User: The target is the single-stranded DNA-binding protein from Tyzzerella, and the binder is a nanobody. Residues are numbered sequentially along each chain as shown.
Target: MNKSIFSGRLTANPEIKYSQGVEPIAILNFALAVERKYKKEEEPNVDFVNFVAFGKIAEFISKYCTKGKKIGIIGYLKNKTWKDENNKTKTFTEFIVEEVELLDKKENTENESKGITDEETI
Starting nanobody, the first template: EVQLQASGGGLVQPGGSLRLSCAASGITFYGYYLSWYRQAPGKQREVVATILSADIPIYQDSVEGRFTISRDMAKNTVYLQMNSLKPEDTAVYFCNADDVFYEDLEYWGQGTQVTVSS

Modelled complex:
Amino acid sequence: MNKSIFSGRLTANPEIKYSQGVEPIAILNFALAVERKYKKEEEPNVDFVNFVAFGKIAEFISKYCTKGKKIGIIGYLKNKTWKDENNKTKTFTEFIVEEVELLDKKENTENESKGITDEETI
Amino acid sequence: EVQLQASGGGLVQPGGSLRLSCAASGITFYGYYLSWYRQAPGKQREVVATILSADIPIYQDSVEGRFTISRDMAKNTVYLQMNSLKPEDTAVYFCNADDVFYEDLEYWGQGTQVTVSS
């Protein structure tokens, strides 16, 4: 079983790229700030995790997410290994996104009633 | 059948440049780690550059800053732009496609010779 589950907030606005050609494929690299479950006074409260998304998922994140947006990610880990010039193994890990869910919002905004007429200058 | 065709090698003077190309048939490069390897006479094949599935390039220390790996999905081709070439870059260069999803699904191209000498 190779599944990874994360939730966190985007560290920057998405910058989508496209492959070249007749049918371009969207490619998005992004990072999440993932809150630690157990926080210690002298340690960082978050971990930064890098992800890659392709195609429709990449376009969705680029369209609906900005810096600070909270999202849930389901995906998998893929390792690429090298032998360096000293014959030591180096490992590069990617988290590949399969599913995304928007998690932010209605909780921080109890005013979908932002009906303009309500708050006018009265 | 999957085939990778590497080309663009040749003889060049020190400080010169070459651009290697590797075109694929039978697969698309979407969902692969794409790499260039090289093998000098009497030495083991070594990785030179890899472009990860997210278009993140990684380079061996001896070539970083001089070589650039890239890909063109429309042409189903991966490139290695080699600048500031040195005699120690002389080798046969091979392209490689390693499937992101399956561990034992890997394809190799035929080599192309790069010779750097005055």
Both the structures and the changes in binding discussed here are computed, the latter by a model that scores predicted interfaces; none of it is measured. Take Y30A and S53T first, one in CDR1 and one in CDR2. Does the double variant hold on to the target more tightly?

Model: Seemingly yes; the predicted grip is plainly better, so both mutations enter the template. In the old model, the binder's Tyr30 lies against the target's Ile25 and Phe54, while Ala30 makes a smaller contact with Ile27. Ser53 hydrogen-bonds to the target's Glu94. Thr53 keeps that bond and adds one to Asn29, and its side chain also rests against Glu94. The extra polar contacts at 53 may outweigh the loss of Tyr30's ring, though the pair was only scored together.

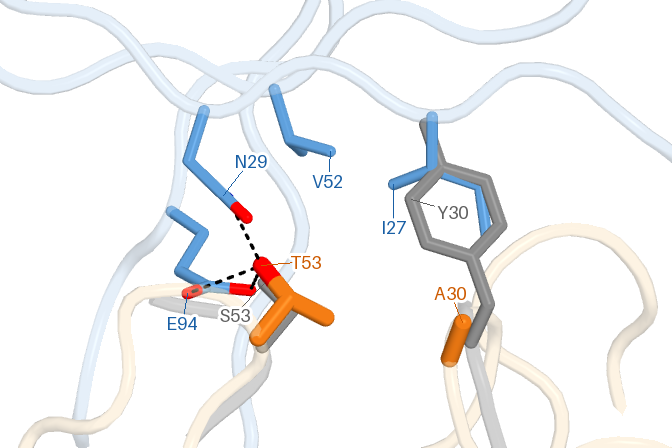
Y30A and S53T, with the old binder laid onto the new pose: old side chains gray, new ones orange, and the target's Ile27, Asn29, Val52 and Glu94 blue. Throughout, dashed lines are the polar contacts of just the one model drawn; some don't hold up in repeat predictions, and the text doesn't count them.

User: On that template, the next trial joins G31T in CDR1 to V100L in CDR3. Should this pair be avoided?

Model: No, it is predicted to boost binding, again plainly, and the template now carries Thr31 and Leu100. Gly31 has no side chain and only grazes the target's Ile27 and Phe54; Thr31 lies properly against Phe54. Leu100 stays on Phe54 as Val100 did, but its backbone hydrogen bond moves from the target's Lys78 to Tyr76. Some contacts elsewhere disappear, including Ala30 with Ile27. A likely reason for the net gain is the added side chain beside Phe54, but the two mutations aren't separated.

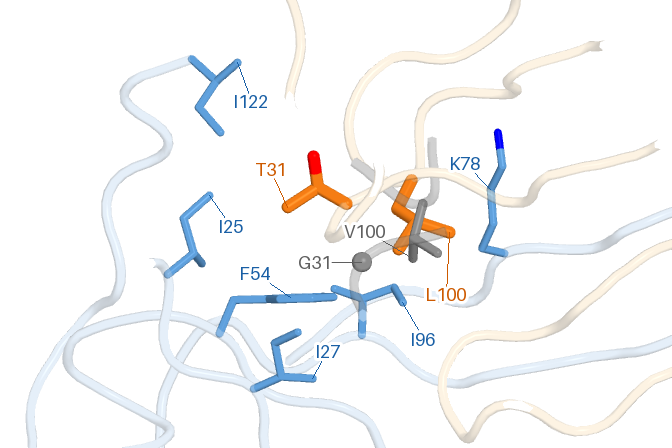
G31T and V100L, shown with the target's Ile25, Ile27, Phe54, Lys78, Ile96 and Ile122.

User: Now A54P in CDR2 and D99E in CDR3. Classify the variant as affinity-enhancing, affinity-reducing or neutral toward the target.

Model: Affinity-reducing, by prediction, and plainly so; the template stays as it was. The direct contacts hardly show why. Pro54 still touches the target's Asn29, as Ala54 does, and Glu99 keeps the backbone hydrogen bond that Asp99 makes to Lys78. Nearby, Thr53 loses its contact with Val52 and Gln60 loses Trp82, while Leu52 gains Lys80 and Phe92. That mixed exchange leaves the cause open.

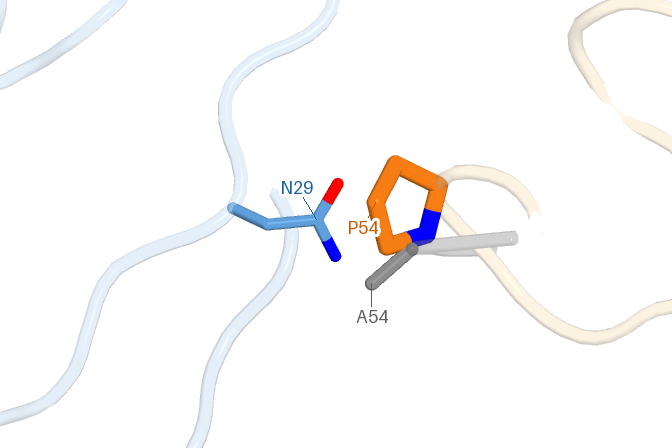
A54P, shown with the target's Asn29.

User: The following trial returns to CDR1 with Y33N and S35Y. How would they change the binder's engagement with the target?

Model: They are predicted to weaken it greatly, so neither is kept. In the template, Tyr33 lies across the target's Lys78, Lys80 and Glu94 and hydrogen-bonds to Glu94, whereas Ser35 just brushes Lys80. With the mutations, the model finds no placement it can trust, so there are no new contacts to read. Asn33 is smaller and lacks an aromatic ring, which may cost much of that surface, but the larger Tyr35 could be equally to blame.

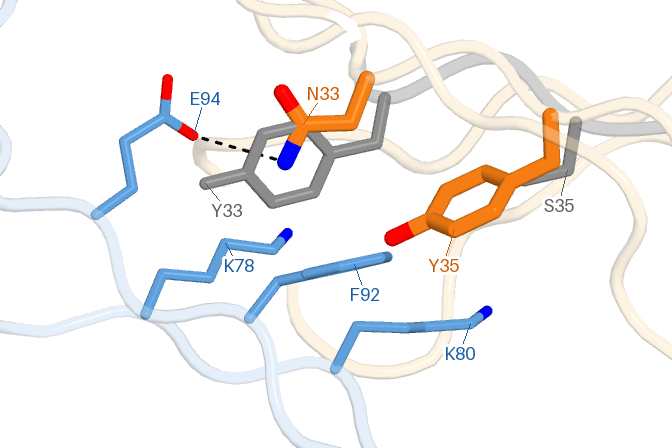
Y33N and S35Y, shown with the target's Lys78, Lys80, Phe92 and Glu94.

User: What about I58V, at the end of CDR2, with F101Q in CDR3? Does this variant hold on to the target more tightly?

Model: Seemingly not; its predicted grip loosens, and the template is unchanged. Val58 keeps both of Ile58's contacts, the target's Trp82 and Phe92. At 101, Phe touches Phe54 and Ile96, while Gln reaches only Phe54. Thr53 also loses Val52. The likelier weak point is Gln101, a polar side chain placed against a hydrophobic one, though I58V isn't cleared by this trial.

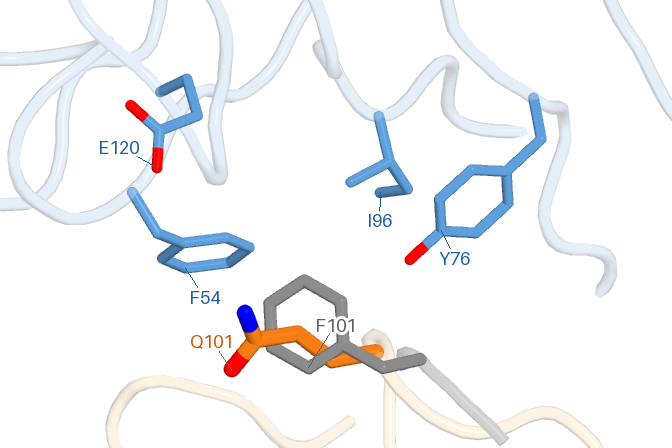
F101Q, shown with the target's Phe54, Tyr76, Ile96 and Glu120.

User: Next come T31I in CDR1 and T50W at the start of CDR2. Should they be avoided?

Model: Yes, predicted binding drops sharply, and the template keeps both threonines. Ile31 holds Phe54 and even adds the target's Ile25. Thr50, however, hydrogen-bonds to the target's Trp82 and rests against both Trp82 and Lys80; Trp50 retains only Lys80. Asp61 also ends up near Asp84, a pairing of like charges. The bulk of Trp50 probably displaces a small polar contact, although T31I shares the result.

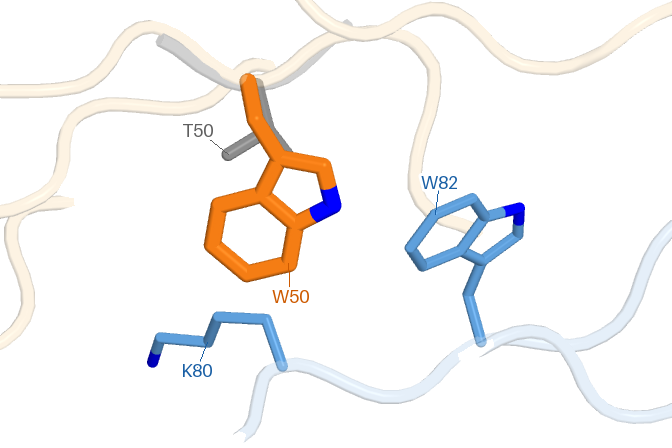
T50W, shown with the target's Lys80 and Trp82.

User: The next trial has three mutations: Y33F in CDR1, Y59F in CDR2 and F101L in CDR3. Classify the variant as affinity-enhancing, affinity-reducing or neutral.

Model: Affinity-enhancing, by prediction, and plainly so; all three join the template. Phe33 gives up Tyr33's hydrogen bond to Glu94 but stays against Lys78, Lys80 and Glu94 and adds Asn79. Residue 59 merely skims the target's Trp82 before and after. Leu101 keeps Phe54 and lets go of Ile96. Elsewhere, Tyr37 gains a hydrogen bond to Lys80, while Thr50 loses its contact with that lysine. The aromatic ring at 33 seems to matter more than its hydroxyl, but no single mutation can claim the gain.

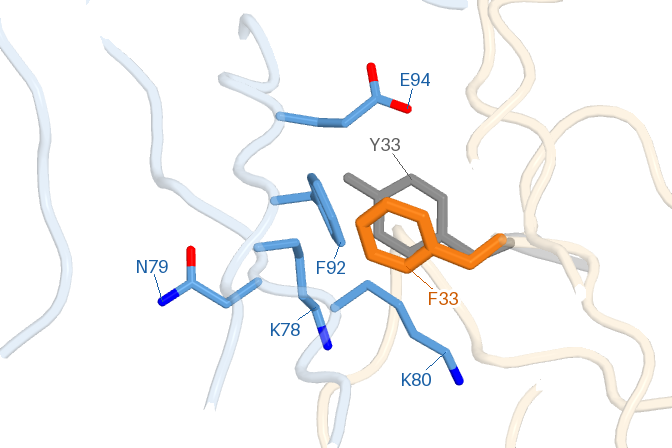
Y33F, shown with the target's Lys78, Asn79, Lys80, Phe92 and Glu94.

User: With those in place, how would D55L in CDR2 and L100R in CDR3 change the binder's engagement?

Model: They are predicted to weaken it greatly, and the template stands. Asp55 forms a salt bridge with the target's Lys17. Leu100 lies against Lys78 and Ile96, and its backbone hydrogen-bonds to Tyr76. The model can't place the mutant reliably, so what replaces these contacts is unknown. Charge offers a reasonable explanation: Leu55 can't pair with Lys17, and Arg100 brings a positive charge to the neighborhood of Lys78.

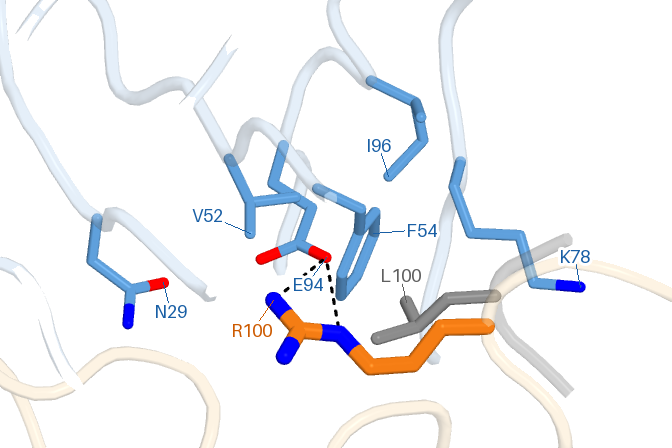
L100R, shown with the target's Asn29, Val52, Phe54, Lys78, Glu94 and Ile96.

User: Then F59V in CDR2 is combined with L100A and Y102Q in CDR3. Does this variant hold on to the target more tightly?

Model: Seemingly not; its predicted grip loosens severely, and nothing is carried forward. Ala100 keeps the backbone hydrogen bond to Tyr76 but no longer reaches Lys78 or Ile96. Tyr102's backbone hydrogen bond to Lys78 is gone, with Gln102 only skirting the target. Val59 grazes Trp82 just as Phe59 does. Thr53 also loses its hydrogen bond to Asn29. Ala100 is probably too small to fill Leu100's place, but the three mutations remain entangled.

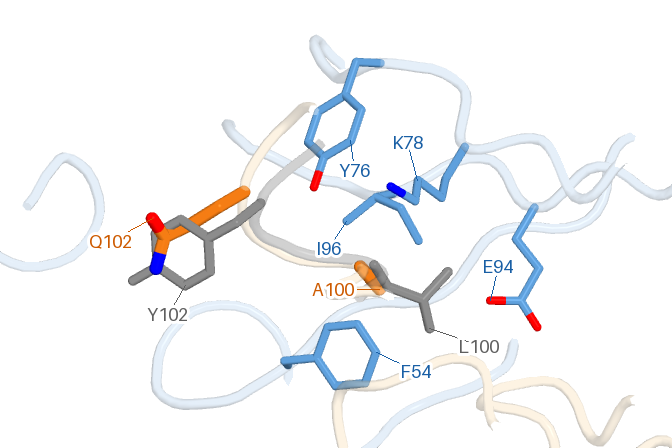
L100A and Y102Q, shown with the target's Phe54, Tyr76, Lys78, Glu94 and Ile96.

User: Two CDR2 positions change next, T53Y and F59N. Should these be avoided?

Model: Yes, predicted binding falls far below the template, which stays put. Thr53 hydrogen-bonds to the target's Asn29 and Glu94 and touches Val52. Tyr53 still lies against all three residues, but every one of those hydrogen bonds is missing. Asn59 makes the same faint contact with Trp82 as Phe59. A new salt bridge from Asp61 to Lys90 doesn't rescue the variant. Tyr53 may simply be too large to keep the compact polar contacts of threonine.

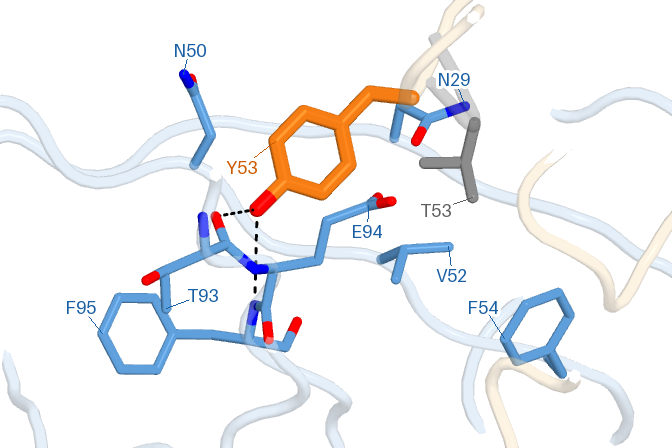
T53Y, shown with the target's Asn29, Asn50, Val52, Phe54, Thr93, Glu94 and Phe95.

User: Position 53 comes up again as T53S, this time with I58K. Classify the variant as affinity-enhancing, affinity-reducing or neutral.

Model: Neutral, by prediction: it scores about level with the template, which is retained. Ser53 preserves the hydrogen bonds to Asn29 and Glu94 and the contact with Val52, losing only the packing against Glu94. Lys58 still lies along Trp82 and Phe92, and Asp61 gains a salt bridge with the target's Lys90. Serine and threonine are both small and carry a hydroxyl, which probably explains why 53 tolerates the swap.

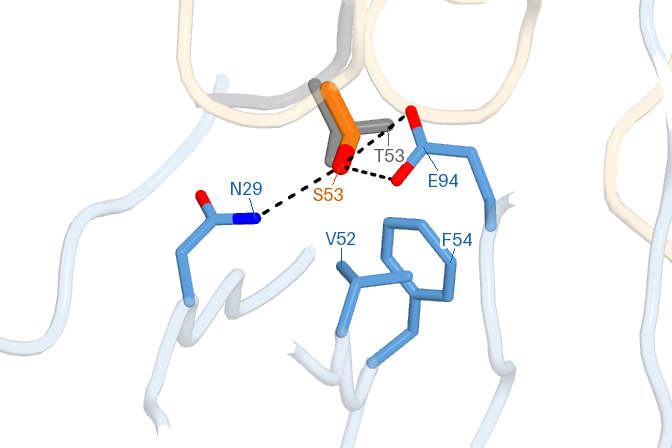
T53S, shown with the target's Asn29, Val52, Phe54 and Glu94.

User: How would S35G in CDR1 and N96L in CDR3 change the binder's engagement?

Model: They are predicted to weaken it greatly, so the template keeps Ser35 and Asn96. Asn96 hydrogen-bonds to the target's Lys80; Leu96 barely meets it. Ser35's slight contact with the same lysine vanishes with glycine. Tyr37 also loses its hydrogen bond to Lys80, and Thr50 its bond to Trp82. A nonpolar leucine side chain can't replace Asn96's hydrogen bond, a plausible part of the loss.

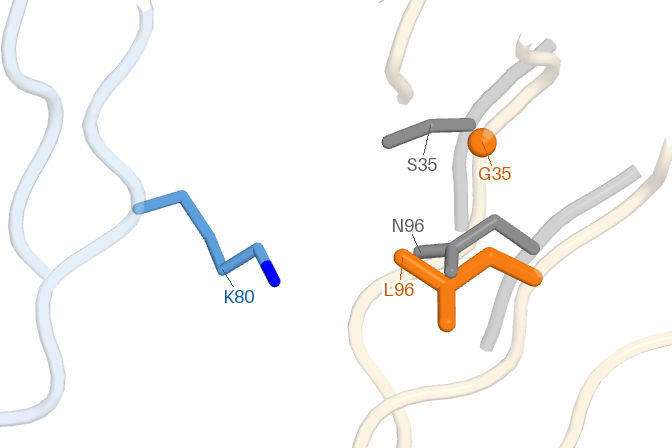
S35G and N96L, shown with the target's Lys80.

User: The next variant combines F33H in CDR1, L52Y in CDR2 and L101Y in CDR3. Does it hold on to the target more tightly?

Model: Seemingly not; the predicted grip is far looser, and the template is untouched. Phe33 covers Lys78, Asn79, Lys80 and Glu94, Leu101 rests on Phe54, and Leu52 has only a marginal contact with Glu94. The mutant gets no dependable placement, so its contacts can't be compared. All three side chains become more polar, which may suit these spots poorly, but the model doesn't show which one does the damage.

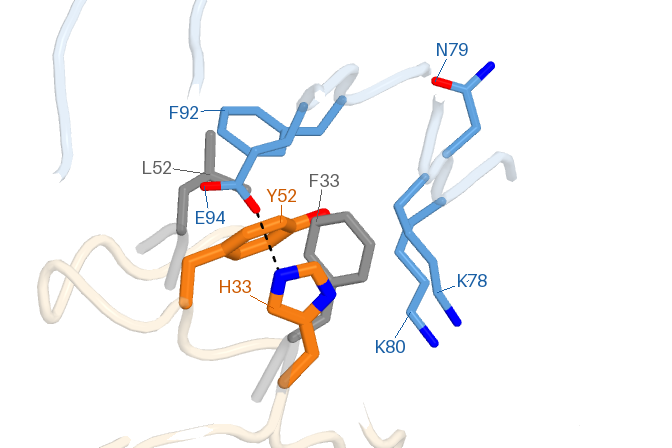
F33H and L52Y, shown with the target's Lys78, Asn79, Lys80, Phe92 and Glu94.

User: Should T31V in CDR1 and L52V in CDR2, two modest changes in size, be avoided?

Model: Yes, predicted binding drops sharply, and both are left out. Yet the mutated positions look sound: Val31 still meets Phe54, and Val52 touches the target's Phe92. Asp98 even gains a salt bridge with Lys78. The visible damage is next door, where Thr50 loses both its hydrogen bond to Trp82 and its packing there, and Phe33 lets go of Asn79. Those losses may account for the drop, but how the mutations cause them is unclear.

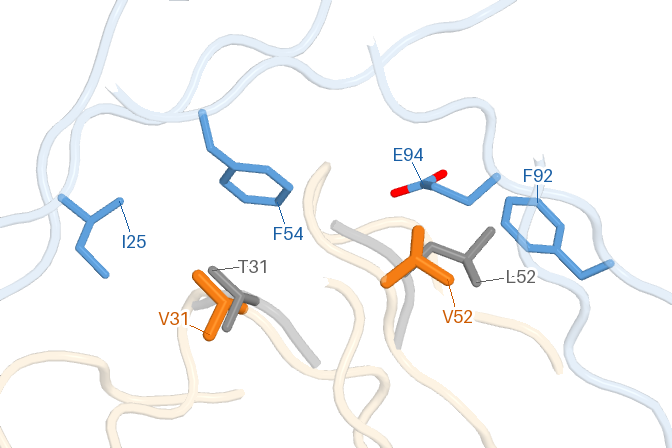
T31V and L52V, shown with the target's Ile25, Phe54, Phe92 and Glu94.

User: Now F33L in CDR1 with F59V in CDR2. Classify the variant.

Model: Affinity-reducing, by prediction, and strongly; the template keeps both phenylalanines. Leu33 holds on to Lys80 and picks up Phe92, but gives up Lys78, Asn79 and Glu94. Val59 contacts Trp82 as lightly as before. Farther away, Thr50's hydrogen bond to Trp82 and Asp55's salt bridge with Lys17 both disappear. Leucine is hydrophobic but lacks the broad aromatic ring, a likely reason that it covers less here.

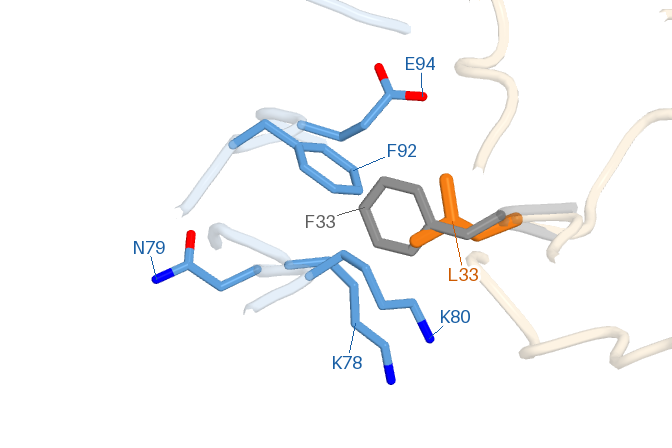
F33L, shown with the target's Lys78, Asn79, Lys80, Phe92 and Glu94.

User: How would I58P in CDR2, with L101K and Y102T in CDR3, change the engagement?

Model: They are predicted to weaken it greatly, and the template remains. Ile58 lies against Trp82 and Phe92, Leu101 against Phe54, and Tyr102's backbone hydrogen-bonds to Lys78. No reliable pose emerges for the mutant, so the fate of each contact is unknown. Placing a charged lysine where leucine meets Phe54 is a plausible problem, but the other two mutations could matter as much.

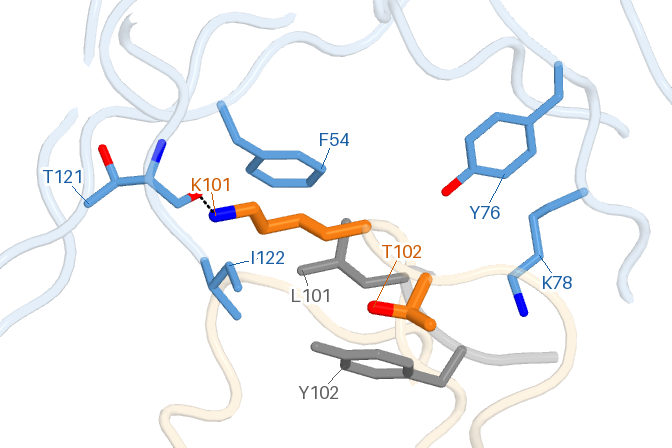
L101K and Y102T, shown with the target's Phe54, Tyr76, Lys78, Thr121 and Ile122.

User: And P57T and I58L in CDR2, with Y102E in CDR3? Does this variant hold on to the target more tightly?

Model: Seemingly not; its predicted grip is much looser, and the template doesn't change. Residue 57 has no lasting target contact either way, and Leu58 keeps Trp82 and Phe92. Glu102, however, lacks Tyr102's backbone hydrogen bond to Lys78, and Thr50 again loses Trp82 entirely. Those two losses are the likeliest reasons, since a negative charge near Lys78 shouldn't by itself be unfavorable.

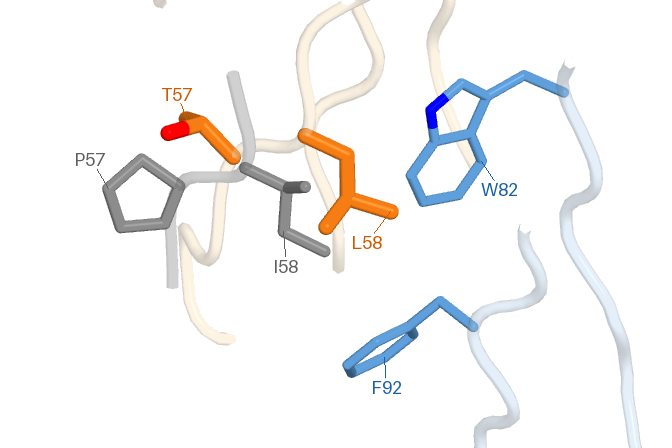
P57T and I58L, shown with the target's Trp82 and Phe92.

User: Which design is the overall best, then?

Model: The template completed by Y33F, Y59F and F101L. It also carries Y30A, G31T, S53T and V100L, and is predicted to bind far better than the starting nanobody, through an interface modelled with moderate confidence.
Final design: EVQLQASGGGLVQPGGSLRLSCAASGITFATYFLSWYRQAPGKQREVVATILTADIPIFQDSVEGRFTISRDMAKNTVYLQMNSLKPEDTAVYFCNADDLLYEDLEYWGQGTQVTVSS

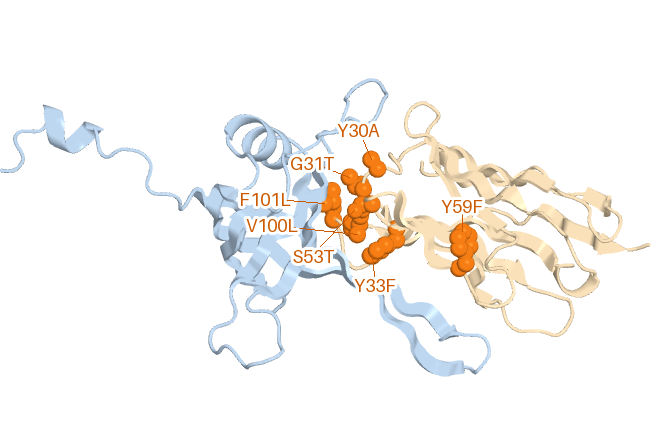
The whole final complex, with the target pale blue, the binder pale orange, and the side chains that differ from the start shown as orange spheres.

User: What does this target want from a binder?

Model: The predictions favor an aromatic side chain at 33, ideally Phe, spread over Lys78, Asn79, Lys80 and Glu94; Asn, His and Leu all appear in much weaker variants. At 53 they favor a small hydroxyl residue, Thr or Ser, bonded to Asn29 and Glu94, and not bulky Tyr. Thr50 is worth protecting, because its contact with Trp82 is lost in several of the poorest variants.

In CDR3, leucine suits 100 and 101, near Ile96 and Phe54; polar or charged replacements there, or a shrink to Ala at 100, accompany losses. Asn96 and Asp98 engage Lys80, while Tyr102 offers a backbone bond to Lys78 that both Gln and Glu lose. Asp55 complements Lys17. Position 58 looks more tolerant, since even Lys keeps its contacts with Trp82 and Phe92, but Pro appears only in a failed combination.

So the predictions advise against bulk at 50 and 53, added positive charge beside Lys78, and polar side chains against Phe54. Most of these mutations were scored in combination, so each lesson about a single position is provisional.